# Designing a helical minibinder against Cgi121

The surface covered by this binder ran across several helices of Cgi121, a regulatory protein from Methanobacteriaceae, and reached a strand near its N-terminus. It mixed nonpolar patches with charged side chains. The binder, 68 residues long, met it with two helices joined by a loop.

Target sequence: MKEYQILGNKIQMASFITEINDPNKTINMIQDVSSRCNNGNCTIQIINAQGIAGEKHLLQAIYQALKAFDRGENISKDLGLEICVRASFQRQISRALQILGIKKGENSVYVLVINGDNQVLSQIMEILGKNHEEVFEVDTNINTLKNIYKVNDKEIAAAGNIERVMIERTALLSLEI

Starting binder: MKKEFKKLIKKYRKKAEPHWKRYFKVFNKALKKKDPKDEDFKEVLEILKERSKIFREFVKEAEKLLKR

Co-folded model of the target and the binder:
Amino acid sequence: MKEYQILGNKIQMASFITEINDPNKTINMIQDVSSRCNNGNCTIQIINAQGIAGEKHLLQAIYQALKAFDRGENISKDLGLEICVRASFQRQISRALQILGIKKGENSVYVLVINGDNQVLSQIMEILGKNHEEVFEVDTNINTLKNIYKVNDKEIAAAGNIERVMIERTALLSLEI
Amino acid sequence: MKKEFKKLIKKYRKKAEPHWKRYFKVFNKALKKKDPKDEDFKEVLEILKERSKIFREFVKEAEKLLKR
Repeated sequence: MKEYQILGNKIQMASFITEINDPNKTINMIQDVSSRCNNGNCTIQIINAQGIAGEKHLLQAIYQALKAFDRGENISKDLGLEICVRASFQRQISRALQILGIKKGENSVYVLVINGDNQVLSQIMEILGKNHEEVFEVDTNINTLKNIYKVNDKEIAAAGNIERVMIERTALLSLEI
Repeated sequence: MKKEFKKLIKKYRKKAEPHWKRYFKVFNKALKKKDPKDEDFKEVLEILKERSKIFREFVKEAEKLLKR
């Protein structure tokens, strides 16, 4: 498990490999955990790891989402969904969830807990199973990311690696240039 | 021509790399603090703006190269 402080918010990040029989039921169970945590001030977001290029890509998306809320520039009223919008470089929640949402079957996921406590992770483990064996530093398959985000080799070469491409795209949703 | 694109990519990377280095230095420093303040992240947005301008210049030059 990894922990960070971003713009006055405590961020906990964990990863899972889990079998999901009913994605909507899983999401509802996670939302129940969130509603009981920290007087409802806790946000929990499950993210399909297939669409995340690296830790810095995800951390940049978290920063941009929190900054958008501070400025009233958020696309979603839900912070977790805003992170998905930013991380996937999508302006529509439905398109962000097509990329980063969980699906029926085996999923590799990240779970983000914002302003949670130690009880939240144990409750998430009851839903998703054993935490870790797979850490954030496992590289996502570059061909998977290229297919999802339609990134070509020239973009990767210009940026230096695909995580930088995704960091740049995450930032472009926030910038007026 | 692929040689011309290679040269353009090298030019862009050389121009952009200092901004990437500063971005990671500033962002990683802020993330490592026990109690980071808004000031610690302030430069992240400015660095992203400058880097985005450099990227847009690259796109413009790449498009001109394709039309020749």

All structures and binding outcomes here were computed by a predictive model, and none was measured. Each round put mutations into the parent sequence, meaning the best binder so far.

## Around target Q60 and I167

Round 1 tried L48A in the binder's second helix, where the leucine had rested against target Q60 and A171. The predicted result was a loss of binding. The model could not place the variant reliably, but alanine was probably too short to fill the space that leucine had occupied.

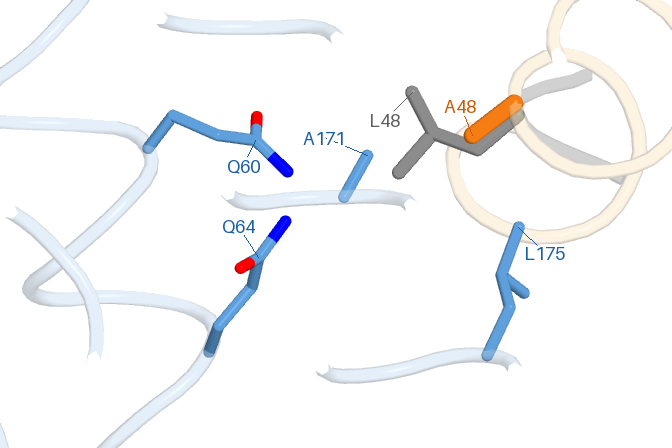
L48A beside target Q60, Q64, A171 and L175, with the old side chain gray, the new one orange and target residues blue. Throughout, dashed lines are the polar contacts of just the one model drawn; the text goes by what most predictions agree on, which may be fewer bonds.

Round 2 paired Y23Q with F41V. Y23 had hydrogen-bonded to target Q60 and leaned on I167, while F41 had covered target I6, L7 and Y63, with a backbone hydrogen bond to Y63. Predicted recognition of the target deteriorated sharply, and no dependable binding mode emerged. Losing two aromatic rings presumably removed much buried surface, though the blame could not be divided.

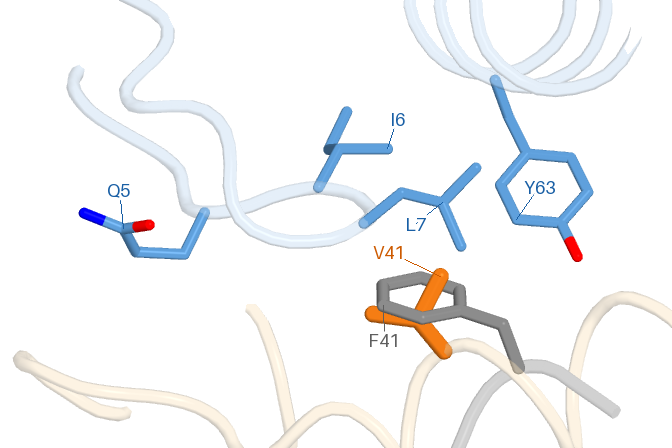
F41V with target Q5, I6, L7 and Y63.

Round 3 made F27L in the first helix, replacing a ring that lay on target L59 and Q60. Upon this mutation, the modelled complex formed far less readily, and its geometry became uncertain. Leucine is also hydrophobic, so the site seemed to need the reach or flat shape of phenylalanine.

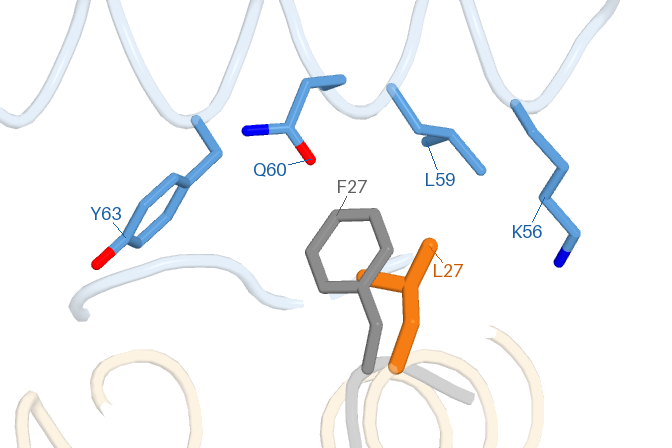
F27L with target K56, L59, Q60 and Y63.

Round 4 combined F27L with W20Y, where the tryptophan had pressed against target R164 and I167. Judged against the parent sequence, the variant's predicted hold was much looser, again without a trustworthy placement. F27L alone had done as much, so this said little about tyrosine at position 20.

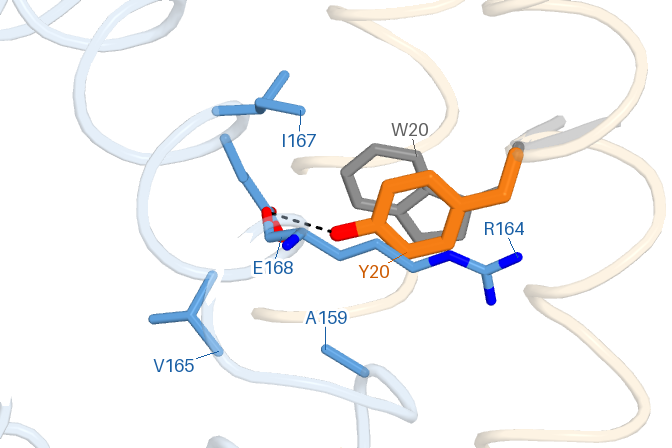
W20Y with target A159, R164, V165, I167 and E168.

## Near target Y63, K56 and E168

Round 5 introduced L45D in the second helix, where the leucine only grazed target Y63 and R71. According to the model, the mutation increased binding. The aspartate sat against Y63, hydrogen-bonded to it and formed a salt bridge with target K67. An underused hydrophobic residue had apparently given way to one that matched its polar neighbors. L45D entered the parent sequence.

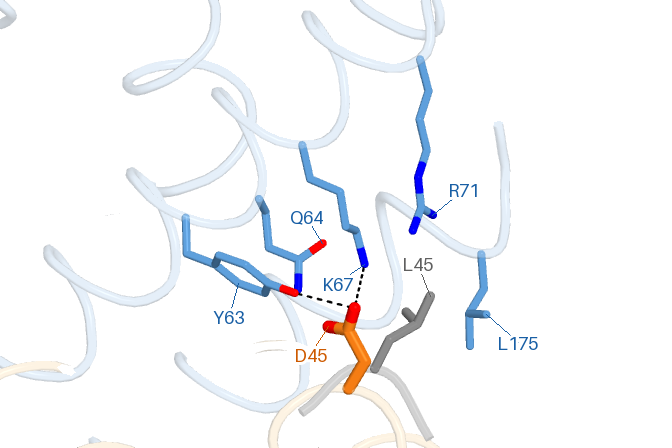
L45D with target Y63, Q64, K67, R71 and L175.

Round 6 tested N28D with R51E. N28 had hydrogen-bonded to target K56, and R51 had formed a salt bridge with target E168. With both mutations, the predicted result was a large improvement in binding. D28 now made a salt bridge with K56, binder L48 gained contact with target I167, and binder F55 with target E155.

The new charge pair and extra packing may have helped. E51, however, put a negative charge beside E168, which should be unfavorable, so its own contacts did not explain the gain. Neither mutation was tested alone, and both were carried forward.

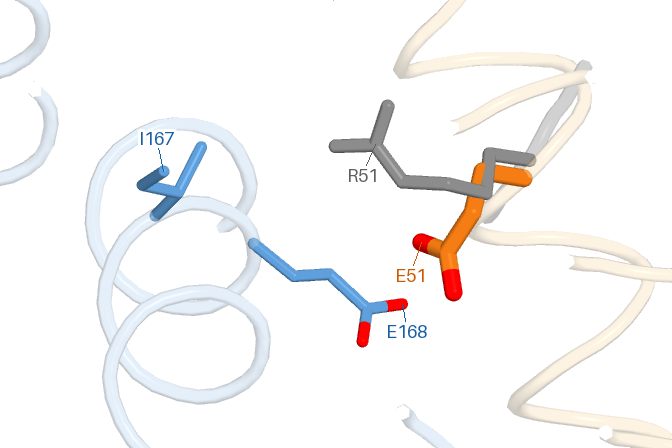
R51E with target I167 and E168.

Round 7 put E17D and F27L into this new parent sequence. E17 had paired with target R164, and F27 now lay across target K56, L59 and Q60. Recognition was predicted to deteriorate. D17 kept the salt bridge, but L27 merely brushed K56, and binder L31 lost contact with that lysine. Binder R13 gained a hydrogen bond to the backbone of target A157. Given round 3, the missing ring was the likelier cause.

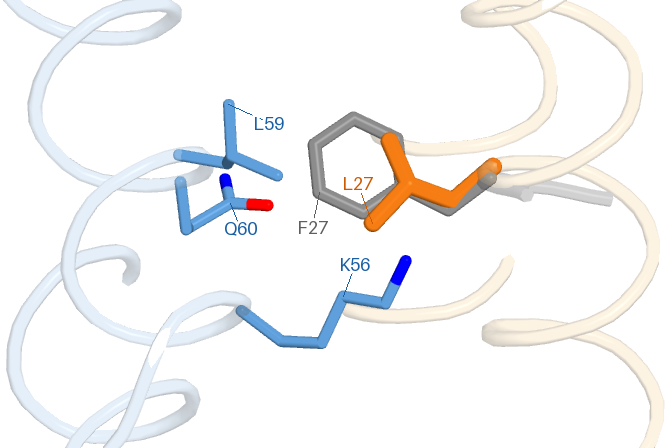
F27L with target K56, L59 and Q60.

## The two ends of the interface

Round 8 made I9L and R13I early in the first helix. I9 had touched target K154 and A157, and R13 had rested on target G160. The complex formed less readily in the prediction. L9 shifted onto A157 and A158, which I13 hardly reached. The binder's second helix also lost contacts: L48 with target A171, S52 with E168 and F55 with E155. This suggested that the pair had disturbed how the whole binder sat.

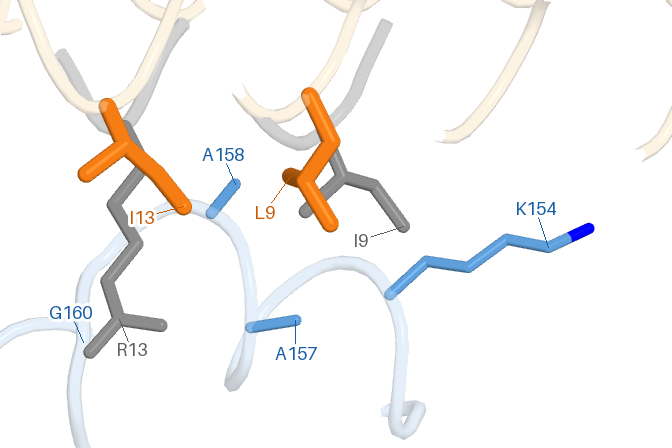
I9L and R13I with target K154, A157, A158 and G160.

Round 9 changed both ends, with L31H and F58I. L31 had nestled among target Y4, I6, K56 and L59, while F58 had covered target K154 and A158. The variant's modelled hold was far looser than that of the parent sequence. H31 kept Y4 and L59 and gained a backbone-to-backbone hydrogen bond with target Q5, but lost I6 and K56. I58 scarcely met A158. Thinner hydrophobic packing at either end could have been responsible.

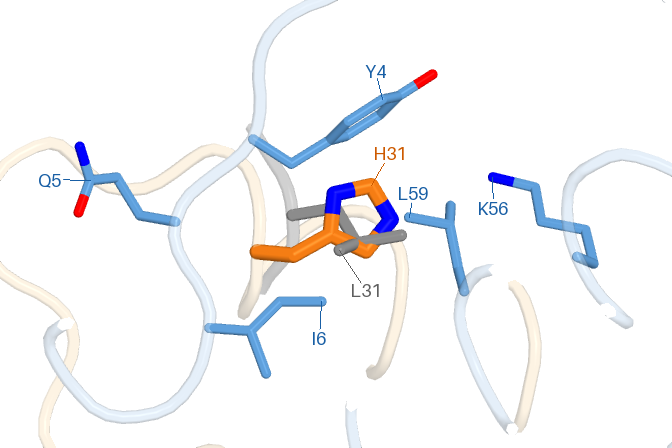
L31H with target Y4, Q5, I6, K56 and L59.

Round 10 tried D38E at the start of the second helix, where the aspartate touched target L7. According to the model, binding was essentially unaffected. The longer glutamate kept that contact and reached target R71 to form a salt bridge, perhaps too exposed to water to add much. The parent sequence kept D38.

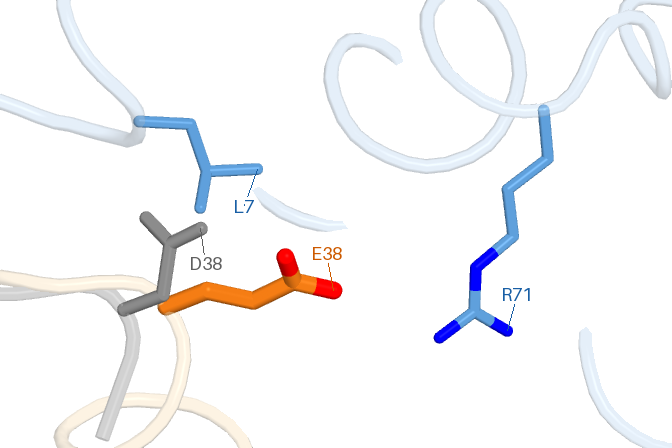
D38E with target L7 and R71.

## The K56 patch, the binder's loop and the flanks

Round 11 combined F24Y with F27E. F24 had contacted target K56, R164 and I167, and F27 had covered target K56, L59 and Q60. The predicted result was a loss of binding. Y24 stayed on K56 and hydrogen-bonded to R164, and E27 formed a salt bridge with K56. However, position 27 no longer covered L59 or Q60, and binder L31 came away from K56 and L59. The new polar bonds probably could not repay the lost packing.

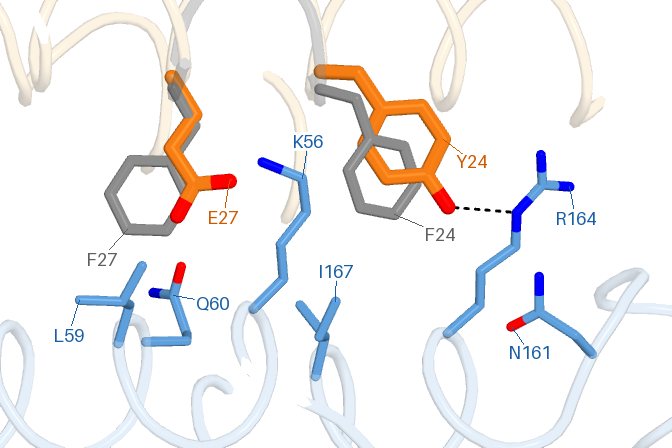
F24Y and F27E with target K56, L59, Q60, N161, R164 and I167.

Round 12 made D35N in the binder's loop, at a residue with no lasting target contact. Predicted recognition continued about as before. The asparagine found no steady partner either, which likely explained the indifference. It was not kept.

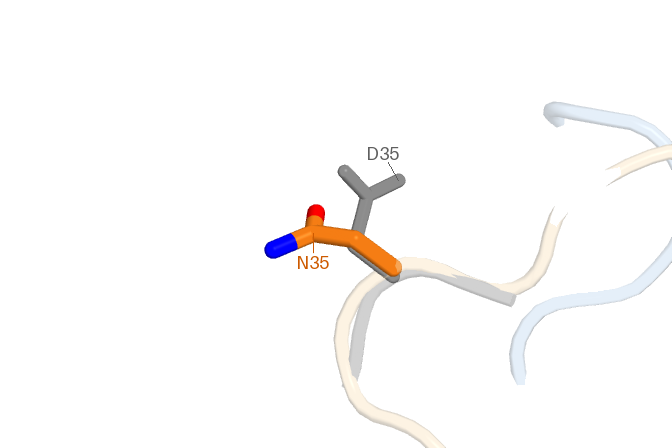
D35N, with no target residue near enough to be drawn.

Round 13 tested F24D, removing the ring from target K56, R164 and I167. The modelled complex formed about as readily. D24 made a salt bridge with K56, while binder F27 and L31 both lost contact with that lysine. The charge pair may have offset the lost packing. This tolerance hinted, without proving it, that F27E had been the costlier mutation in round 11. The parent sequence kept F24.

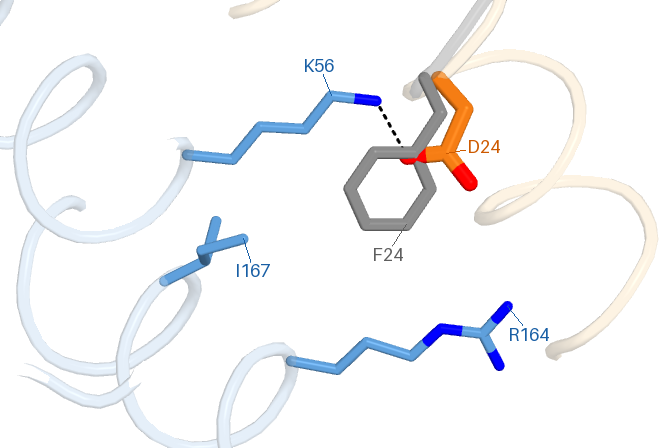
F24D with target K56, R164 and I167.

Round 14 paired K34R with D45P. K34, in the loop, had only skimmed target Q5, whereas D45 had engaged target Y63 and K67. Against the parent sequence, the predicted hold was much looser. R34 remained marginal, P45 made neither the hydrogen bond nor the salt bridge, and binder F27 slid off target K56 and Q60 toward Y63. Proline, which also tends to distort helices, was the stronger suspect, though it was not tested alone.

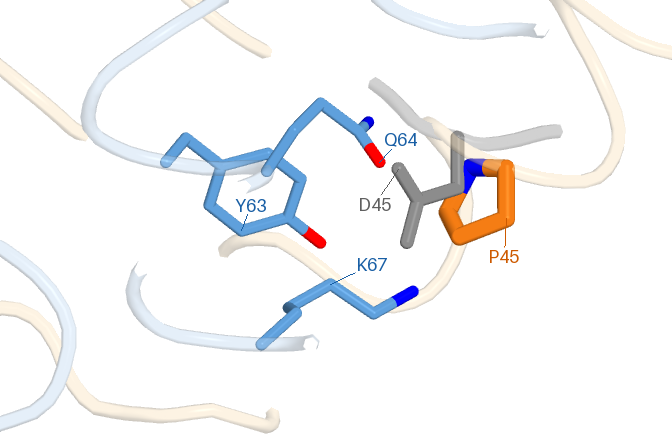
D45P with target Y63, Q64 and K67.

Round 15 tried R13E with W20S. R13 had lain on target G160, and W20 on target R164 and I167. According to the model, the pair greatly decreased binding and left no reliable arrangement to inspect. Serine could hardly replace a tryptophan's broad surface, but the charge reversal at position 13 may also have contributed.

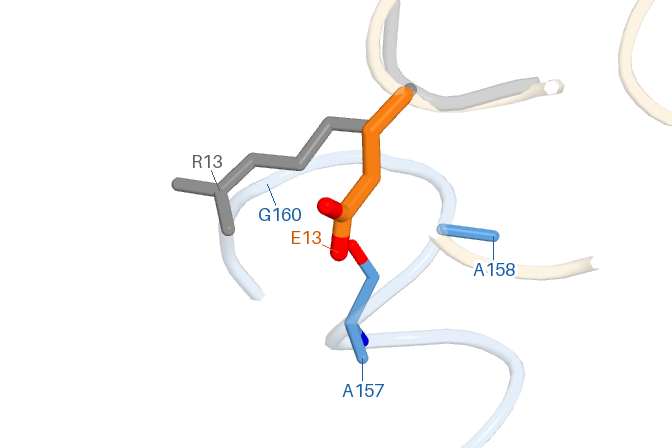
R13E, laid onto the pose of the parent sequence, with target A157, A158 and G160.

## The interface as a whole

The best design came from round 6 and carried N28D, L45D and R51E. It had a confidently modelled interface and was predicted to bind far better than the starting binder.

Final binder: MKKEFKKLIKKYRKKAEPHWKRYFKVFDKALKKKDPKDEDFKEVDEILKEESKIFREFVKEAEKLLKR

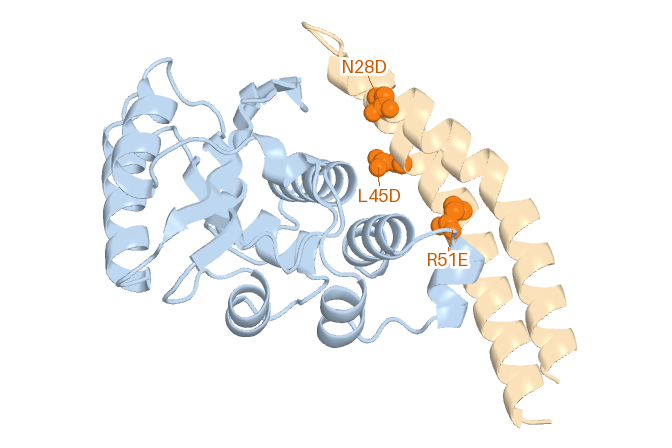
The final complex, with the target pale blue, the binder pale orange and the side chains that differ from the start as orange spheres.

The predictions favored large hydrophobic side chains along the contact face. The clearest cases were binder F27 over target L59 and Q60, and binder L48 against target I167 and A171. Binder W20, Y23, L31, F41 and F58 also looked worth keeping, as did I9 and R13, although each was changed only in a pair.

Beside that packing, the model favored aspartate at binder position 45, facing target Y63 and K67. It also favored aspartate at 28, facing target K56, together with glutamate at 51, whose role stayed unexplained. Binder positions 24, 35 and 38 tolerated some change without gain. The predictions argued against shrinking the main hydrophobic residues, giving up the ring at 27 for a salt bridge, and, less directly, putting proline at 45.